# Minibinder variants against an HU family DNA-binding protein

The target is an HU family DNA-binding protein from Rhizobiaceae.

Target sequence: MSVSKSDIVDQVSKGTGVAKSTVSNIINQAFDQVSSALASGTDVKIHGFGQFTVRDTKERQARNPRNGETVIVPAGRKISFKPSLELKKAV

Starting binder sequence: SEEELARVKKQKRETHMAMIEVAALAAALSMYLEQAKKAGDKKLQKLIKRLFKLFHAILIALMKRNDELDEAEIEAE

Computed backbone of the complex, before any changes:
Amino acid sequence: MSVSKSDIVDQVSKGTGVAKSTVSNIINQAFDQVSSALASGTDVKIHGFGQFTVRDTKERQARNPRNGETVIVPAGRKISFKPSLELKKAV
Amino acid sequence: SEEELARVKKQKRETHMAMIEVAALAAALSMYLEQAKKAGDKKLQKLIKRLFKLFHAILIALMKRNDELDEAEIEAE
């Protein structure tokens, strides 16, 4: 089952009485702010939900398990999520 | 192979973007959850908490897939 942004906007609009356009704008602003923070390597803590941690990974060597050859793994980024205590209790 | 590596890298980018999308939705909903708490709106609080449980399940799946794709990337080299 997939949940679209439009479905969430509809549900929030119905639940709050806030116009769909206003809800959508807030979600778009949140996307921009979260994307910017994670792109700059800043962790994102969301109250009642959890924390996204961003780690820069450095270029490194690894062994290809299929053939044992050394390969160069390029630099990159990894996002992980840790749920808050409140979310863990609700699940 | 180069084709496998390209496919795995594309899937990693898609998984990464999906995590950012979930984070953005959760951040916006967290703002509304705090407003619902202040207003005493239990129905809205319950709705947002149900969405948070769904988002958590999605993030668990995305993190697992990201780990699997990391291994596949090394194997495709």

All structures and outcomes here come from prediction, and none has been measured.

## The binder's helices at the center of the interface

The first candidate puts glutamine in place of Ala23 and lysine in place of Ala28 in the starting binder, which is the initial template. It is strongly disfavored by the calculation. Both alanines lie on the first helix, Ala23 against target Phe52 and Ala28 against target Ile27, and the mutant cannot be placed reliably on the target. Long polar side chains probably suit these nonpolar surfaces poorly, though the effects of the two mutations cannot be separated.

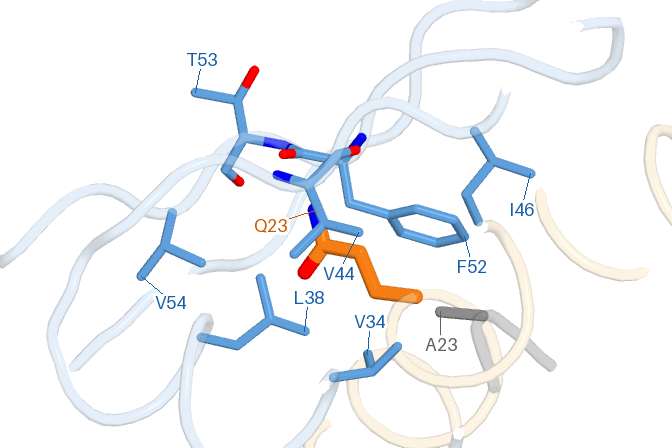
Glutamine in place of Ala23, overlaid on the template's pose near target Val34, Ile46 and Phe52, with the old side chain gray, the new one orange and target residues blue. These views use one predicted model apiece and draw its polar contacts as dashes; the text goes by what most predictions agree on, which may be fewer bonds.

With glutamine in place of Glu34, the calculation is indifferent, and the template stays. Late in the first helix, the glutamate hydrogen-bonds to target His47 and rests against it, whereas glutamine only grazes it. That interaction appears to contribute little.

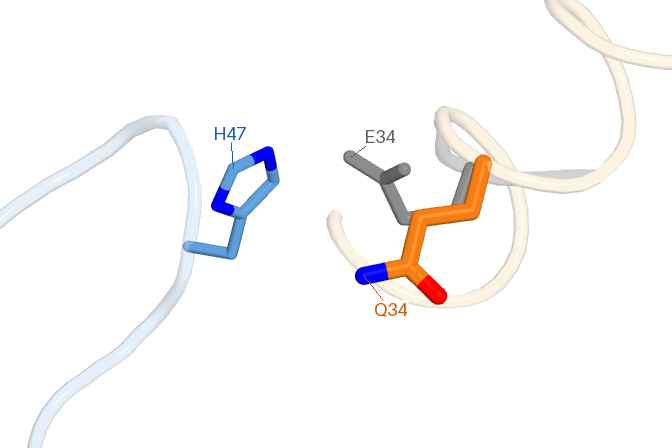
Glutamine in place of Glu34, beside target His47.

Isoleucine in place of Ala26 is heavily disfavored. This first-helix alanine sits against target Ile46 and Phe49, and with isoleucine the model finds no dependable arrangement of the complex. Both side chains are nonpolar, so the likely problem is lack of room.

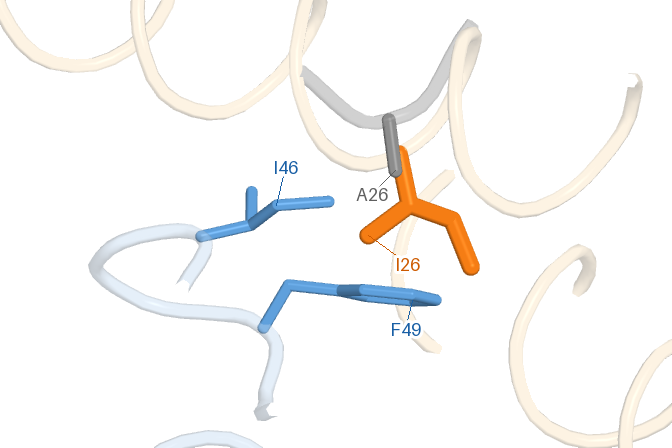
Isoleucine in place of Ala26, overlaid on the template's pose beside target Ile46 and Phe49.

The next candidate combines methionine in place of Phe52 with glutamine in place of Glu77, and the calculation disfavors it by a wide margin. In the template, binder Phe52 on the second helix covers target Gly48 and Phe49, while the terminal Glu77 touches target Val71. The mutant has no trustworthy modelled position, so its contacts cannot show which mutation is responsible.

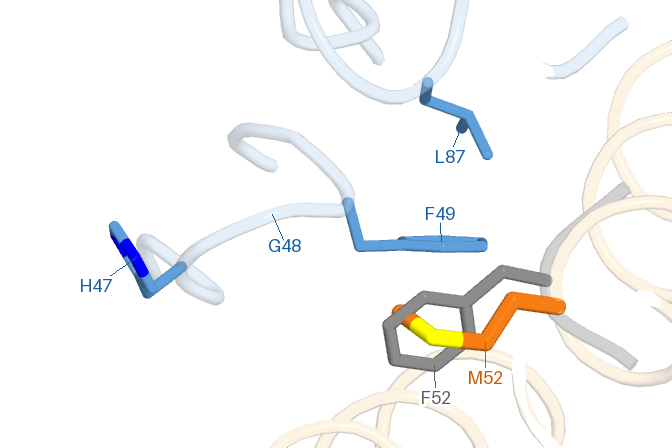
Methionine in place of binder Phe52, near target His47, Gly48, Phe49 and Leu87.

## The binder's C-terminal end

Taken alone, glutamine in place of Glu77 is favored by the calculation, and this candidate becomes the template. Either side chain lies against target Val71, so the contacts do not explain the gain, although a neutral amide may be easier to accommodate beside valine. The result points to the methionine as the trouble in the preceding pair. The flat ring of binder Phe52 may fit over target Gly48 and Phe49 better than a flexible chain does.

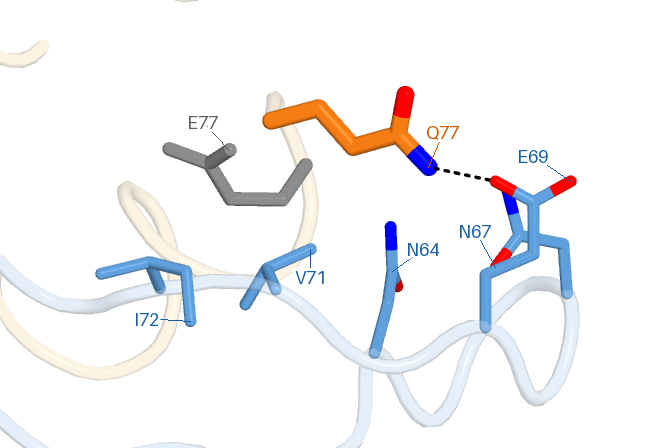
Glutamine in place of Glu77, near target Asn64, Glu69 and Val71.

The calculation disfavors aspartate in place of Glu75. At the end of the second helix, Glu75 makes backbone hydrogen bonds to target Asn64 and Arg66 and leans on target Pro65. Aspartate keeps the Pro65 and Arg66 contacts but loses the bond to Asn64. The charge is unchanged, which suggests that side-chain length helps position this stretch of backbone.

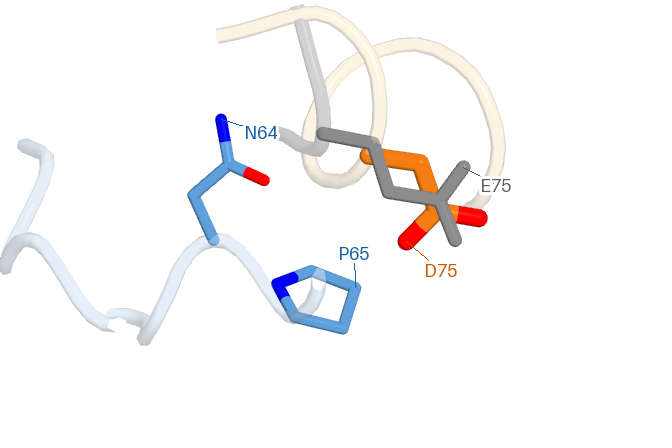
Aspartate in place of Glu75, beside target Asn64 and Pro65.

## The first helix's nonpolar face and the contacts around target Asn64

A candidate with valine in place of Ala26 is disfavored. Valine still meets target Ile46 and Phe49, but the interface shifts around it. Binder Ile20 and Ile58 pick up target Ile79 and Met1, respectively, while binder Glu34 stops resting on target His47 and binder Phe52 leaves target Gly48. Even a modest increase in bulk seems to disturb how the helices sit.

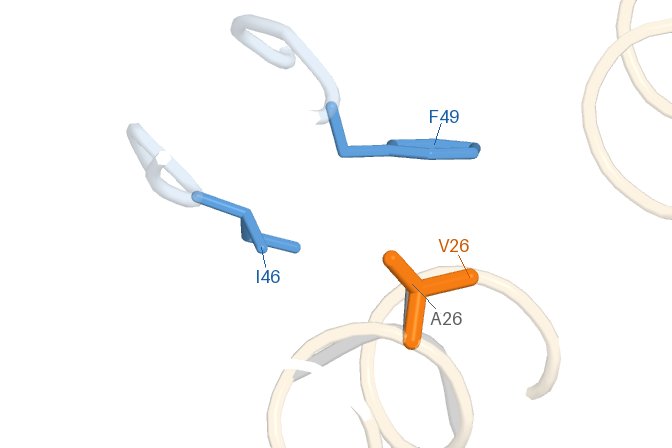
Valine in place of Ala26, against target Ile46 and Phe49.

Phenylalanine in place of Ala26 is sharply disfavored by the calculation. Where alanine tucks against target Ile46 and Phe49, the aromatic ring yields no reliable complex. With valine, isoleucine and phenylalanine all falling behind, the simplest reading is that this site only has room for a very small side chain. Ala26 stays.

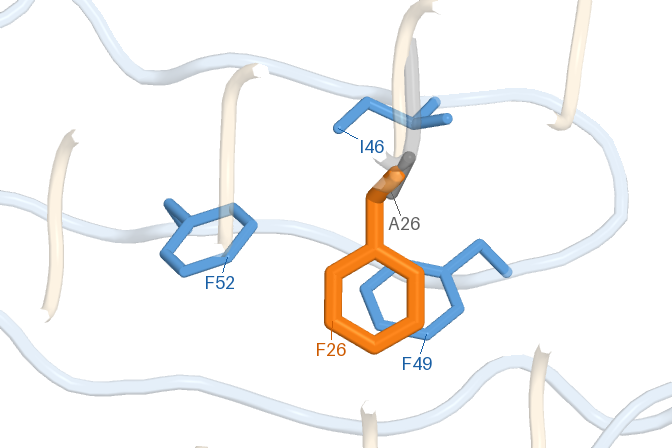
Phenylalanine in place of Ala26, overlaid on the template's pose near target Ile46, Phe49 and Phe52.

Putting arginine in place of Tyr32 gives a strongly disfavored candidate. The tyrosine extends from the first helix onto target Val12, Thr16 and Val23, whereas arginine finds no lasting partner. Binder Ala28, Met31 and Ile74 also lose their respective contacts with target Ile27, Ile26 and Ala62, although binder Ile20 gains target Ile79 and binder Leu29 gains target Val12. This largely nonpolar patch probably suits a broad ring much better than a flexible, charged chain.

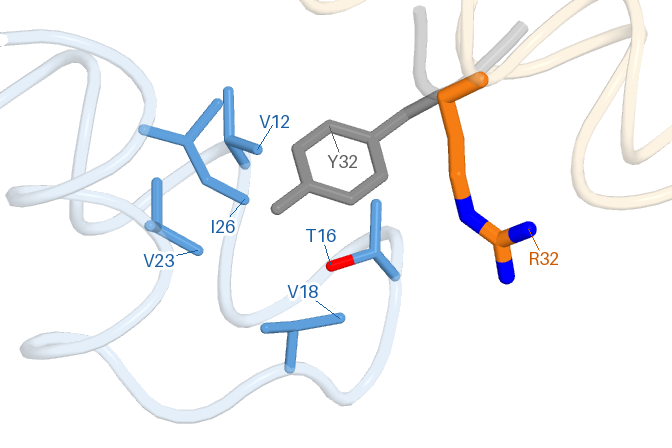
Arginine in place of Tyr32, near target Val12, Thr16 and Val23.

Asparagine in place of Glu75 is disfavored. Like aspartate, it retains target Pro65 and the backbone bond to target Arg66 but gives up the backbone bond to target Asn64. Neighboring binder Ile74 also slips off target Ala62. Both shorter residues lose the same bond whatever their charge, which supports a role for glutamate's length.

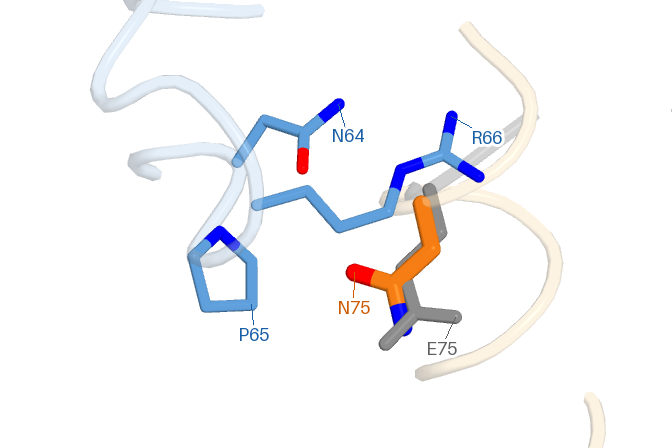
Asparagine in place of Glu75, beside target Asn64, Pro65 and Arg66.

Valine in place of Ala28 is favored by the calculation and joins Gln77 in the template. Alanine reaches only target Ile27, while valine spans target Ile26 and Ile27, and binder Met31 gives up its own contact with Ile26. The added methyl groups plausibly fill spare nonpolar space against this target helix, space that position 26 of the binder seems to lack.

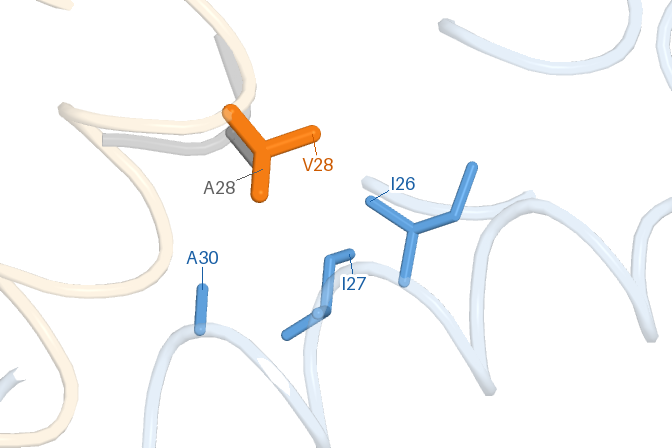
Valine in place of Ala28, facing target Ile26, Ile27 and Ala30.

With lysine in place of Ile74, the candidate is disfavored. The isoleucine, late in the second helix, nestles among target Ala62, Asn64, Val71 and Val73 and makes a backbone hydrogen bond to Asn64. Lysine holds none of these contacts. Binder Glu75 also loses target Asn64 and Pro65, and the salt bridge from binder Glu4 to target Arg66 disappears. Ile74 thus looks like a hydrophobic anchor for the polar contacts around it.

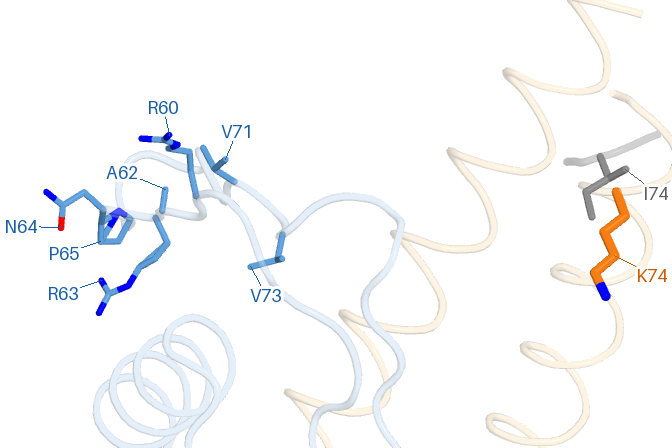
Lysine in place of Ile74, near target Ala62, Asn64, Val71 and Val73.

## The target's N-terminal region

The calculation shows no real preference for or against phenylalanine in place of Leu47. From the second helix, either residue rests on target Gln11. The larger ring finds no additional partner, and the template keeps leucine.

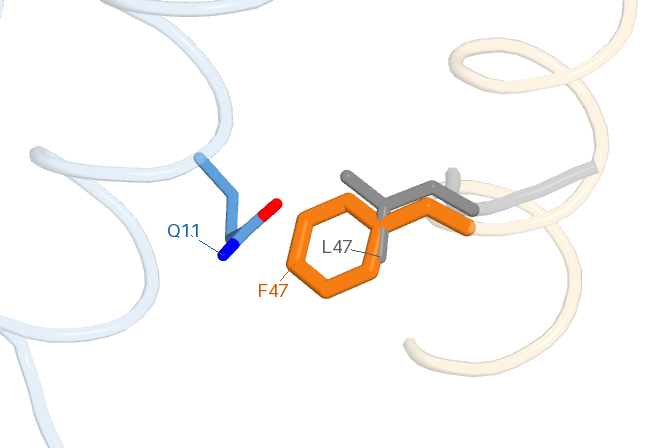
Phenylalanine in place of Leu47, beside target Gln11.

Leucine in place of Phe55 together with lysine in place of Ile58 is favored, and both second-helix mutations enter the template. Leucine keeps the phenylalanine's contacts with target Ile8 and Phe49 and adds target Val3. Ile58 has no persistent partner, whereas lysine hydrogen-bonds to the backbone of that same Val3. Elsewhere, binder Ala23, Leu25 and Leu29 gain target Val34, Lys5 and Ile8, respectively, while binder His56 and Leu59 lose target Pro83 and Phe49. The benefit could come from repacking, the new bond or both, since neither mutation is tested alone.

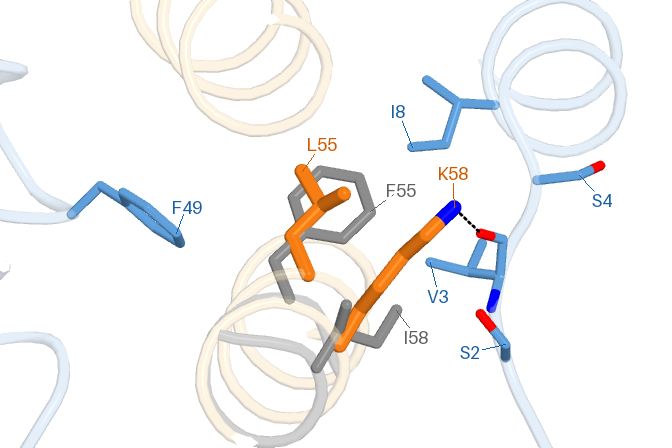
Leucine in place of Phe55 and lysine in place of Ile58, near target Val3, Ile8 and Phe49.

Another pairing, isoleucine in place of Val28 and phenylalanine in place of Lys58, is disfavored by the calculation. Isoleucine keeps target Ile26 and Ile27 and adds target Ala30. Phenylalanine lies against target Val3, but its ring cannot supply lysine's hydrogen bond. Binder Leu25 and Leu51 also lose target Lys5 and Gln11. Crowding at position 28 and the missing bond at position 58 are both possible causes.

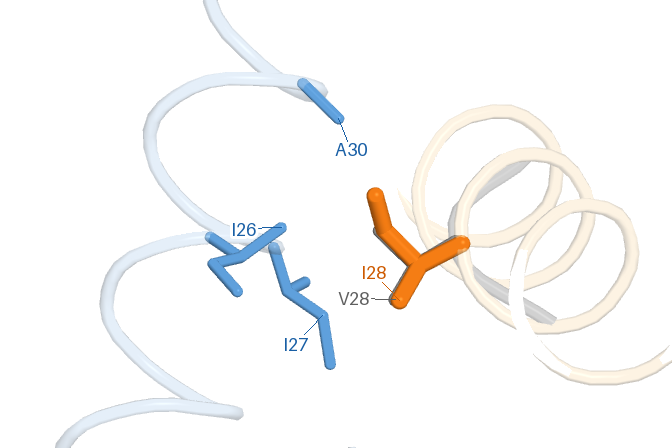
Isoleucine in place of Val28, facing target Ile26, Ile27 and Ala30.

## The target's strands and neighboring helices

Threonine in place of Val22 with phenylalanine in place of His56 is neither favored nor disfavored, so the template is unchanged. Val22 on the first helix only brushes target Phe49, and threonine makes no regular contact. On the second helix, phenylalanine keeps the histidine's partners, target Phe81 and Leu87, and adds target Pro83 and Val91, while binder Ala23 loses target Val34. The two mutations may each matter little, or they may offset one another.

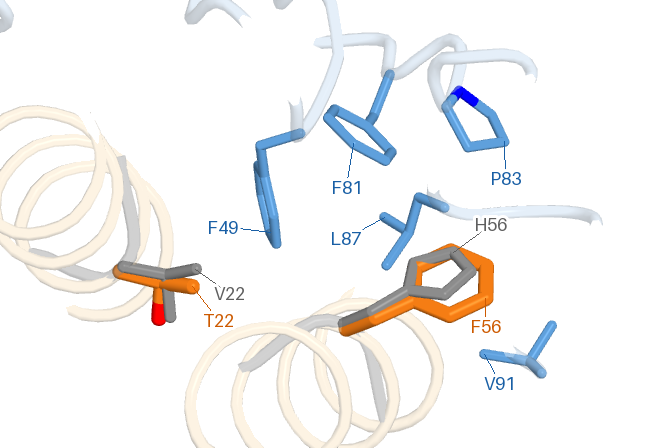
Phenylalanine in place of His56 and threonine in place of Val22, with target Phe49, Phe81, Pro83, Leu87 and Val91.

Tryptophan in place of Ala23 is disfavored by the calculation. Alanine touches target Val34 and Phe52, and the indole extends this to target Leu38, Val44 and Ile46, while binder Ile20 trades target Ser35 for Leu38. The contacts alone do not explain the setback, though fitting so large a ring may strain the surrounding packing.

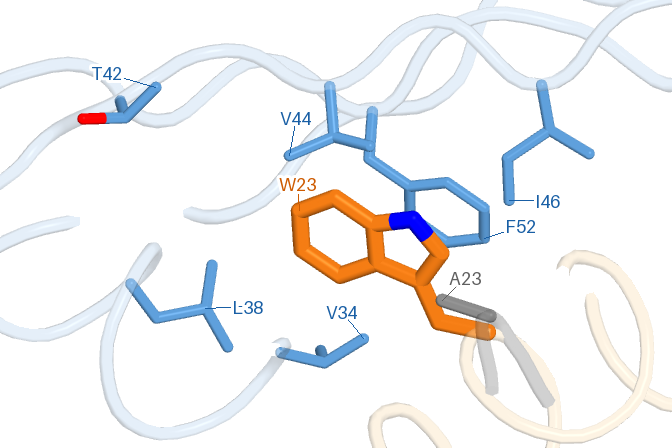
Tryptophan in place of Ala23, among target Val34, Leu38, Val44, Ile46 and Phe52.

## The whole interface

The best design overall carries valine in place of Ala28, leucine in place of Phe55, lysine in place of Ile58 and glutamine in place of Glu77. The calculation strongly favors it over the starting binder and models its interface with confidence.

Final binder sequence: SEEELARVKKQKRETHMAMIEVAALAAVLSMYLEQAKKAGDKKLQKLIKRLFKLLHAKLIALMKRNDELDEAEIEAQ

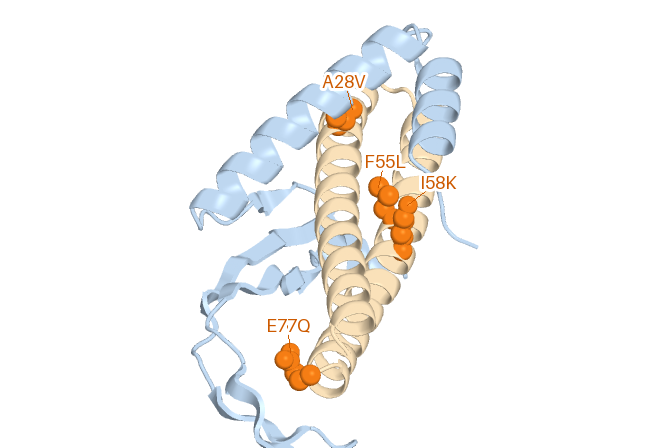
The final complex, with the target pale blue, the binder pale orange and the side chains that differ from the start shown as orange spheres.

The predictions favor a nonpolar binder face with side chains sized to each site. On the first helix, that means alanine at 23 and 26 against the target's strands, valine at 28 against target Ile26 and Ile27, and tyrosine at 32 over target Val12 and Thr16. On the second, they favor phenylalanine at 52 over target Gly48 and Phe49, and the pair Leu55 and Lys58 near target Val3. At the C-terminal end, they prefer hydrophobic Ile74 and the longer side chain of Glu75 along target Asn64 to Arg66, with neutral Gln77 beside target Val71.

Binder positions 34 and 47, and 22 and 56 changed together, tolerate the mutations tried without predicted benefit. The calculation argues against extra bulk at 23 or 26, a long positively charged residue at 32 or 74, a shorter side chain at 75 and, most likely, removing the ring at 52.